Q: The target is Macro domain-containing protein: MWIRSLGDRLIRLHQGDITKLAVDAIVNAANSSLLGGGGVDGAIHRAAGPELLEECRTLKGCPTGQAKITKGYRLPAAHVIHTVGPIWQGGSAGEAELLRSCYVNSLSLADAHGLKSIAFPAISTGVYGYPKEEAATIAISTVAEHLPGKSSVKEVVFVLYSEADYRLYERKAAQLLGRERQ

The starting minibinder is: QLSQDELNRLHDMLLPRFMRELARQEAGYDIDDDDELSERMQRLYDRFYEDDEWQREFRRQFRRFVREYLRAQQ

Structure prediction before any mutation:
Amino acid sequence: MWIRSLGDRLIRLHQGDITKLAVDAIVNAANSSLLGGGGVDGAIHRAAGPELLEECRTLKGCPTGQAKITKGYRLPAAHVIHTVGPIWQGGSAGEAELLRSCYVNSLSLADAHGLKSIAFPAISTGVYGYPKEEAATIAISTVAEHLPGKSSVKEVVFVLYSEADYRLYERKAAQLLGRERQ
Amino acid sequence: QLSQDELNRLHDMLLPRFMRELARQEAGYDIDDDDELSERMQRLYDRFYEDDEWQREFRRQFRRFVREYLRAQQ
């Protein structure tokens, strides 16, 4: 288990299924309609049950870079924070700022709701095509900048499905934050 | 460069087309029954998101289409 302390706050890496985590919120890598899809989005909707889709319909979509919060329904997590990452167009169309906004806006929603723990999947690195090393750098650096400040969040978990992605996050976290705590 | 709104719209149009073609290729014939096609696409959808090669091929086709789309706007 990889853990890093930042004061009284924690960053943790977890290889596994985000829908099984008993945290205050899990983040959904959603599309802009918020009406479901494949990958982690599909898994979250299947595990939460049909009421999640019903609440998502009331939100009337979500712009790229933004986030919206729902209940977790049948998930162990109390909430789902749905965020829409950028589709990669080569890196010169503001994609980095948009991806960073996904993390900032999700953490801001967690703070606004007094949440103490949040779990993130990889965002935009599947069919949206964001290069994985650059995306991991943004994910880790954005969370590491947010946690020491005025935040209710005590723990952030990066949840990676594949071993390859887990090892990538492990490398990037060591690079950006130094040695892991055992 | 396209806006994310336009990219999202193109992605929503193109991914189902890609999945339909993938379903026909796996079946080995042109599928006429909408329920059969839908069922095959649904089964392939989860496999697609776990298949790096299929995702890379979709991204190649998507990028090619975006380039052509931009050219046509001139």

A: All structures and outcomes here come from a model's predictions, with nothing measured in a lab.

Q: In the binder's second helix, Tyr49 rests against target Gly38, Gly39 and Val127. What does Tyr49Leu do?

A: It is predicted to diminish binding. Leucine reaches only Gly39, and binder Gln55 loses Val127, though binder Phe58 gains it. A broad ring probably covers the exposed glycine backbone better.

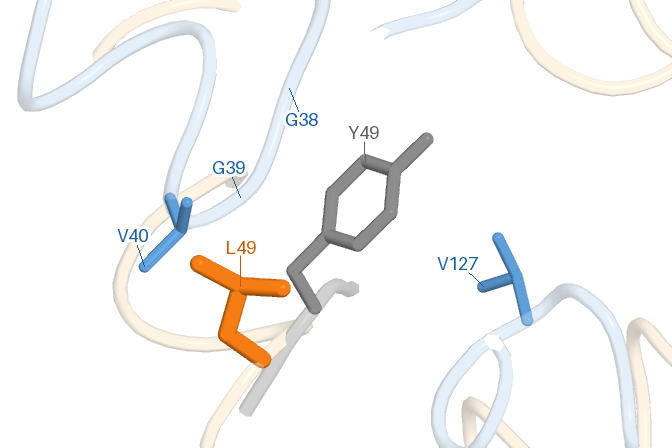
Binder Tyr49Leu beside target Gly38, Gly39, Val40 and Val127, with the old side chain gray, the new one orange and target residues blue. Here and below, any dashes link polar atoms that lie close in one sampled model; the discussion ignores those that don't recur across predictions.

Q: Neighboring Glu50 just grazes target Tyr161. How does Glu50Gln fare?

A: Predicted binding is essentially unchanged. Glutamine lies against Tyr161 and hydrogen-bonds to it, without evident benefit, so the starting design remains the running best.

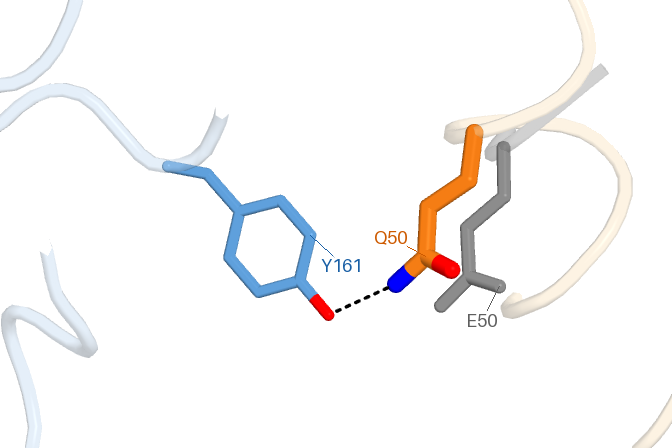
Binder Glu50Gln with target Tyr161.

Q: Binder Phe48 also touches target Val127. What about Phe48Asp with Tyr49Phe?

A: The pair is a predicted loss. The binder shifts, Asp48 finds no stable contact, and Phe49 meets target Gly39 and Tyr161. A charge likely suits the nonpolar valine poorly, though either replacement could be responsible.

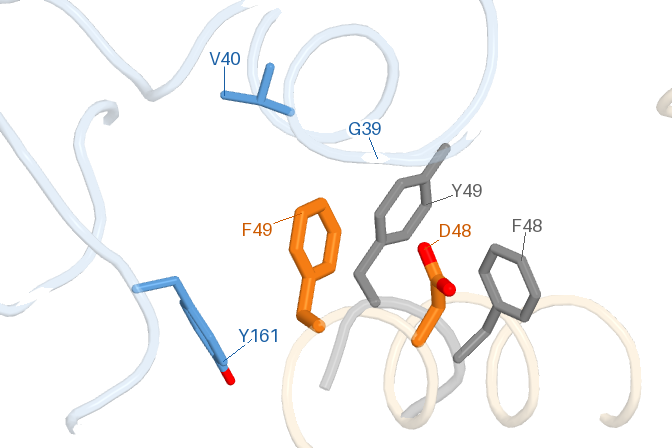
Binder Tyr49Phe and Phe48Asp near target Gly39, Val40 and Tyr161, with the old binder overlaid on the new pose.

Q: Binder Leu2 makes a backbone hydrogen bond to target Gln89, and His11, in the first helix, touches target Ile87 and Tyr128. What follows from Leu2Met with His11Gln?

A: This candidate is a far poorer predicted binder. It cannot be placed reliably on the target, so no contacts explain the result.

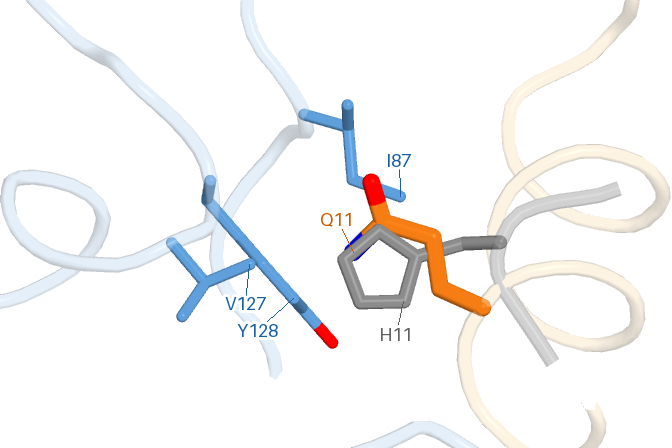
Binder His11Gln with target Ile87, Val127 and Tyr128.

Q: And His11Asn at that same Ile87 and Tyr128 contact, together with Glu50Gln?

A: They are predicted to diminish binding. Asn11 only skims those residues, Gln50 touches target Tyr161, and the binder shifts, losing its Asp46 salt bridge to target Arg46. Since Glu50Gln alone is neutral, the missing ring at position 11 is the likelier cause.

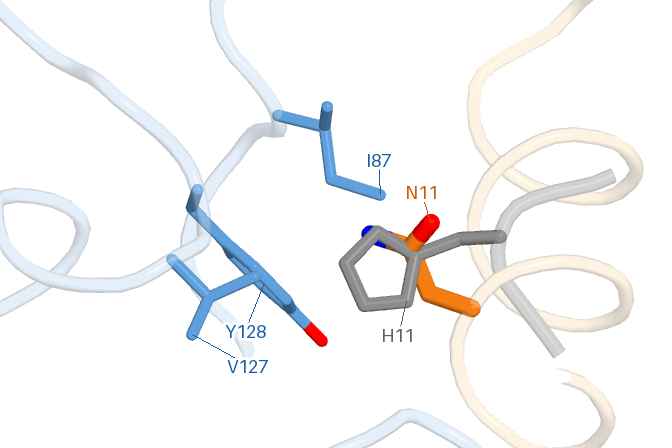
Binder His11Asn with target Ile87, Val127 and Tyr128.

Q: Binder Tyr45 lies over target Gly37 and Gly38, while Gln55, in the third helix, touches target Val127 and hydrogen-bonds to its backbone. What do Tyr45Trp and Gln55Leu bring?

A: A predicted gain, making this the running best. Trp45 spans target Gly38 and Val127, Leu55 meets Gly126, and binder Leu15 now reaches Val127. More nonpolar cover on that loop may outweigh the lost polar contacts, including the salt bridge to Arg46, but neither replacement can be credited alone.

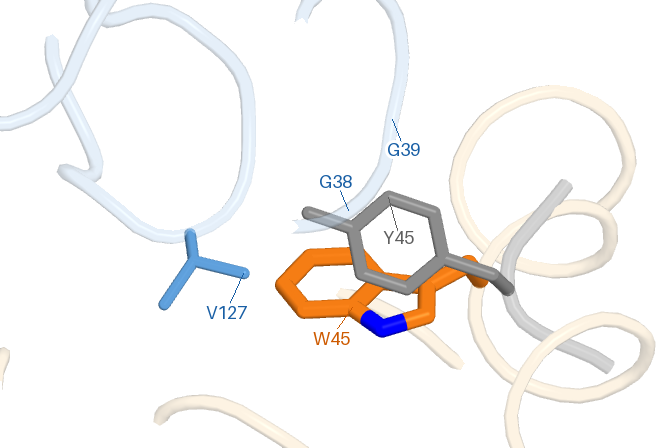
Binder Tyr45Trp with target Gly38, Gly39 and Val127, the old binder overlaid on the new pose.

Q: Binder His11 now touches only target Ile87. What does His11Tyr do?

A: It is predicted to boost binding and joins the running best. Tyrosine contacts target Ile87, Val127 and Tyr128, while binder Arg63 gains hydrogen bonds to the backbone of target Trp88 and Tyr128. The larger ring appears to bridge two hydrophobic loops.

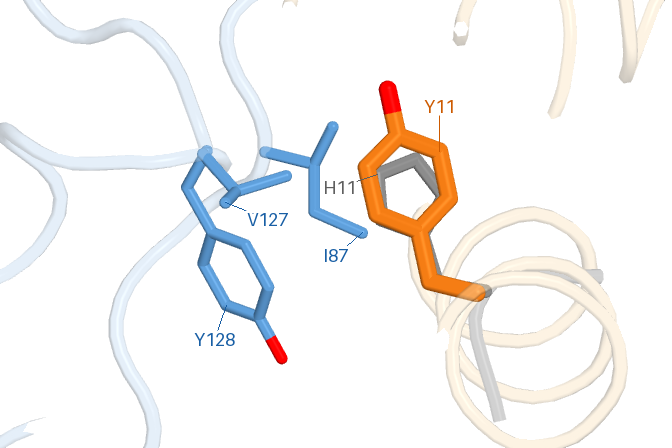
Binder His11Tyr with target Ile87, Val127 and Tyr128.

Q: Binder Asp12 sits against target Asn31, and Phe62 against Val127. How do Asp12Ser and Phe62Val compare?

A: They give a poorer predicted binder. Ser12 hardly reaches Asn31, Val62 has no lasting contact, and binder Arg63 loses its bond to target Tyr128. Both new side chains may be too short.

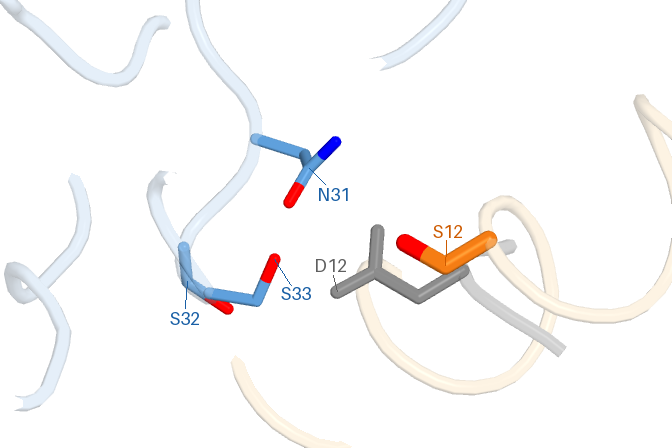
Binder Asp12Ser with target Asn31, Ser32 and Ser33.

Q: Binder Leu55 touches target Gly126, and Arg63 bonds to the Trp88 and Tyr128 backbone. What about Leu55Trp with Arg63Ser?

A: The predicted loss is large. Trp55 touches Gly126 and Val127, but Ser63 makes no dependable contact, and binder Tyr11, Phe48 and Arg59 all leave Val127. Serine presumably lacks arginine's reach, and tryptophan may crowd the loop.

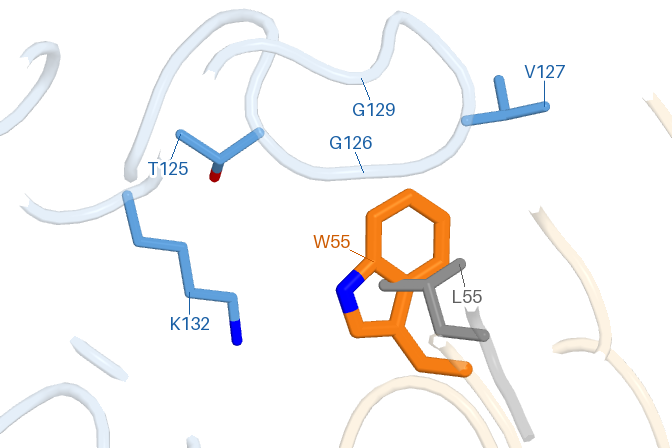
Binder Leu55Trp with target Thr125, Gly126, Val127, Gly129 and Lys132.

Q: Binder Tyr11 spans target Ile87, Val127 and Tyr128, and Tyr49 now touches Tyr161 and hydrogen-bonds to the Val40 backbone. What happens with Tyr11Ala and Tyr49His?

A: They are predicted to diminish binding sharply. Ala11 merely brushes Ile87, and His49 keeps Tyr161 but lacks the Val40 bond. Removing the bridging ring probably leaves a gap, though both replacements may contribute.

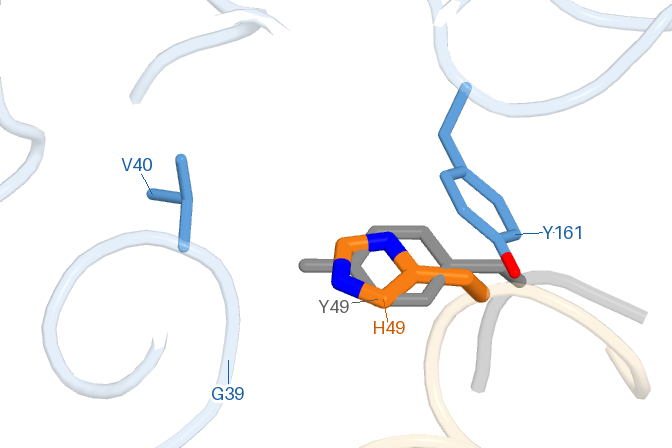
Binder Tyr49His with target Gly39, Val40 and Tyr161.

Q: In the first helix, Leu7 contacts target Ile87 and Gln89, and Leu15 contacts Val127. What do Leu7Lys and Leu15Phe give?

A: A much poorer predicted binder. Both keep their partners, but binder Leu2 loses its bond to target Gln89, and Arg63 its bond to Trp88. Charge beside Ile87 or bulk beside Val127 may disturb the fit, but the contacts cannot say which.

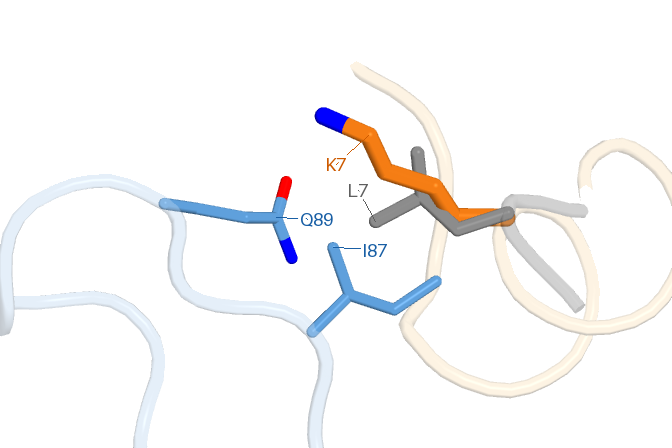
Binder Leu7Lys with target Ile87 and Gln89.

Q: Binder Arg59 bonds to the backbone of target Gly126 and lies along Val127 and Gly129. What if Arg59Gly accompanies Tyr49Phe, at the Val40 and Tyr161 contact?

A: That is a predicted loss. Phe49 touches target Gly39, Val40 and Tyr161 but has no hydroxyl for hydrogen bonding. Gly59 holds nothing, and binder Arg63 loses its backbone bonds. Glycine may also loosen the helix.

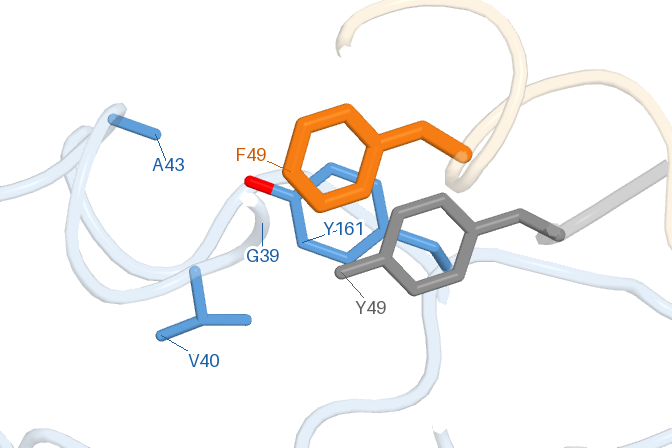
Binder Tyr49Phe with target Gly39, Val40, Ala43 and Tyr161.

Q: Binder Leu15 and Phe62 both touch target Val127. How do Leu15Gln and Phe62Tyr fare?

A: They are predicted to diminish binding greatly. Tyr62 stays on Val127, Gln15 scarcely touches it, and binder Arg63 again loses its backbone bonds. Added polarity around the valine is a plausible cause.

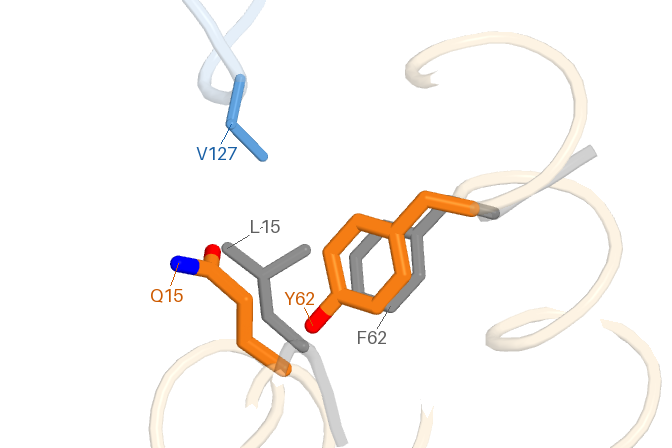
Binder Phe62Tyr and Leu15Gln with target Val127.

Q: Binder Leu55 meets target Gly126, and Phe58 meets Val127. What about Leu55Ile with Phe58Ser?

A: This candidate is a poorer predicted binder. Neither new residue keeps a consistent contact, and binder Tyr11 slips off Val127. The nonpolar wrapping of that loop seems to open up.

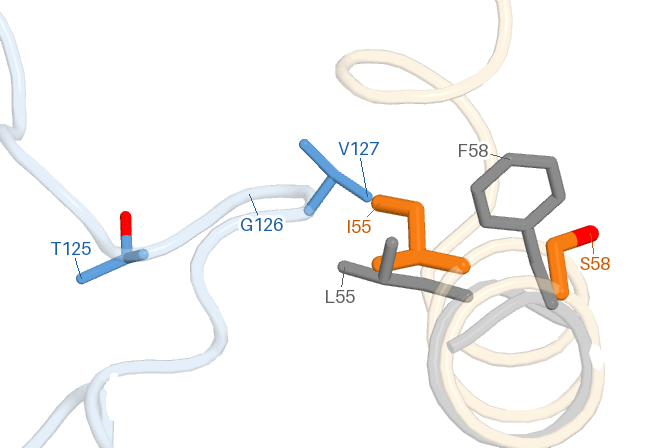
Binder Leu55Ile and Phe58Ser with target Thr125, Gly126 and Val127.

Q: What does Phe62Leu do alone, where the binder's ring touches target Val127?

A: It brings a predicted loss. Leucine only grazes Val127, and binder Arg63 loses its bond to target Tyr128. That bond also disappears in the valine and tyrosine candidates, so phenylalanine may help position the neighboring arginine.

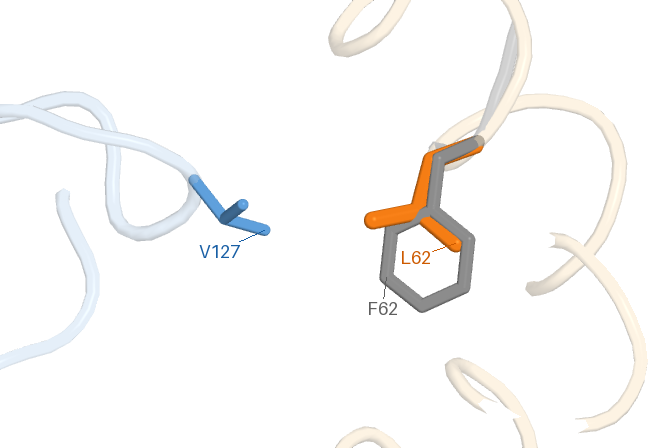
Binder Phe62Leu with target Val127.

Q: Binder Asn8 touches target Ser32 and hydrogen-bonds to Thr64, while Trp54 has no regular target contact. What do Asn8His and Trp54Tyr do?

A: They are predicted to boost binding, and become the running best. His8 keeps those contacts, adds target Val84, Ile87 and Tyr128, and hydrogen-bonds to Tyr128 and the Gly85 backbone. Tyr54 stays uninvolved, and binder Phe62 leaves Val127. Histidine's polar ring seems suited to this mixed pocket, although an indirect effect of Tyr54 remains possible.

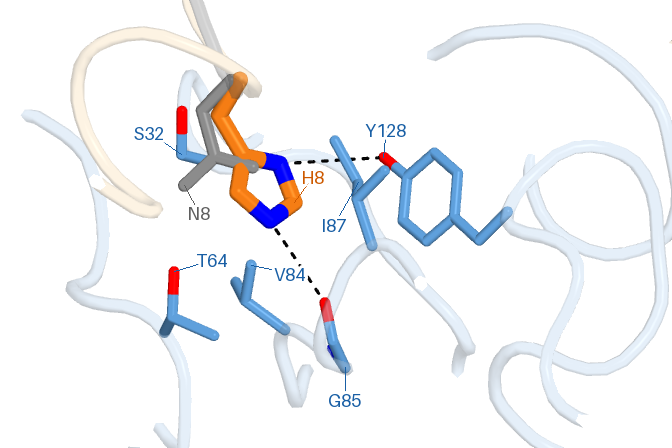
Binder Asn8His with target Ser32, Thr64, Val84, Gly85, Ile87 and Tyr128.

Q: Binder Gln4 touches target Thr64, Pro86 and Leu98 and bonds to the Ile87 backbone, while Trp45 covers Gly38, Gly39 and Val127. What about Gln4Tyr with Trp45Ile?

A: The result is a large predicted loss. Tyr4 touches target Pro86, Ala93 and Leu98 without the backbone bond, and Ile45 reaches only Gly38. Binder Tyr11 and Leu55 also leave Val127. Losing a polar anchor, a broad ring or both probably explains it.

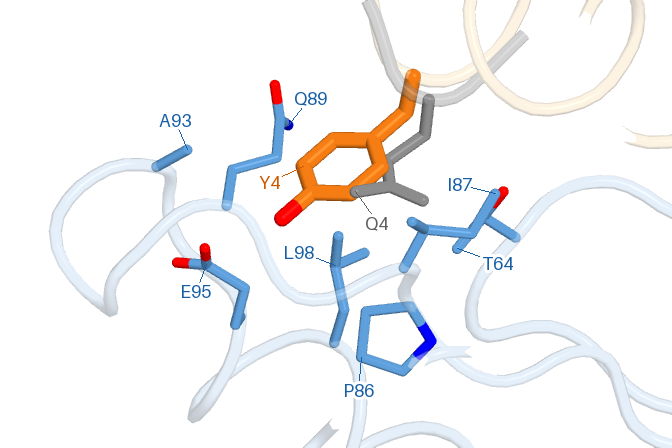
Binder Gln4Tyr with target Thr64, Pro86, Ile87, Gln89, Ala93, Glu95 and Leu98.

Q: Which design is best overall?

A: The one carrying Asn8His, His11Tyr, Tyr45Trp, Trp54Tyr and Gln55Leu, a far better predicted binder than the start, with a confidently modelled interface: QLSQDELHRLYDMLLPRFMRELARQEAGYDIDDDDELSERMQRLWDRFYEDDEYLREFRRQFRRFVREYLRAQQ

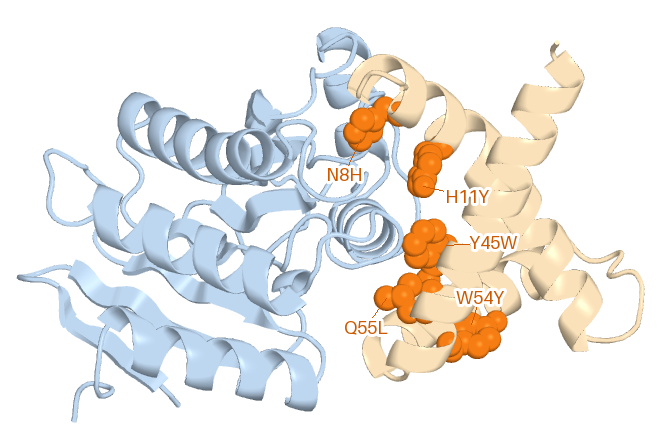
The final complex, with the target pale blue, the binder pale orange and side chains differing from the start as orange spheres.

Q: What does this target want from a binder?

A: The predictions favor nonpolar cover around target Val127, supplied by binder Leu15, Trp45, Phe48, Leu55 and Phe58, with Tyr11 bridging to target Ile87 and Tyr128 and Leu7 alongside Ile87. Broad rings at binder positions 45 and 49 suit the target's glycine-rich loop, and phenylalanine is the preferred residue among those tried at 62.

Around that core, they favor polar side chains that reach the target's backbone: Gln4 to Ile87, His8 to Gly85, Tyr49 to Val40, Arg59 to Gly126, and Arg63 to Trp88 and Tyr128. They disfavor shrinking the rings, shortening the arginines, or adding charge or polarity to the nonpolar cover, though much of that evidence comes from paired replacements.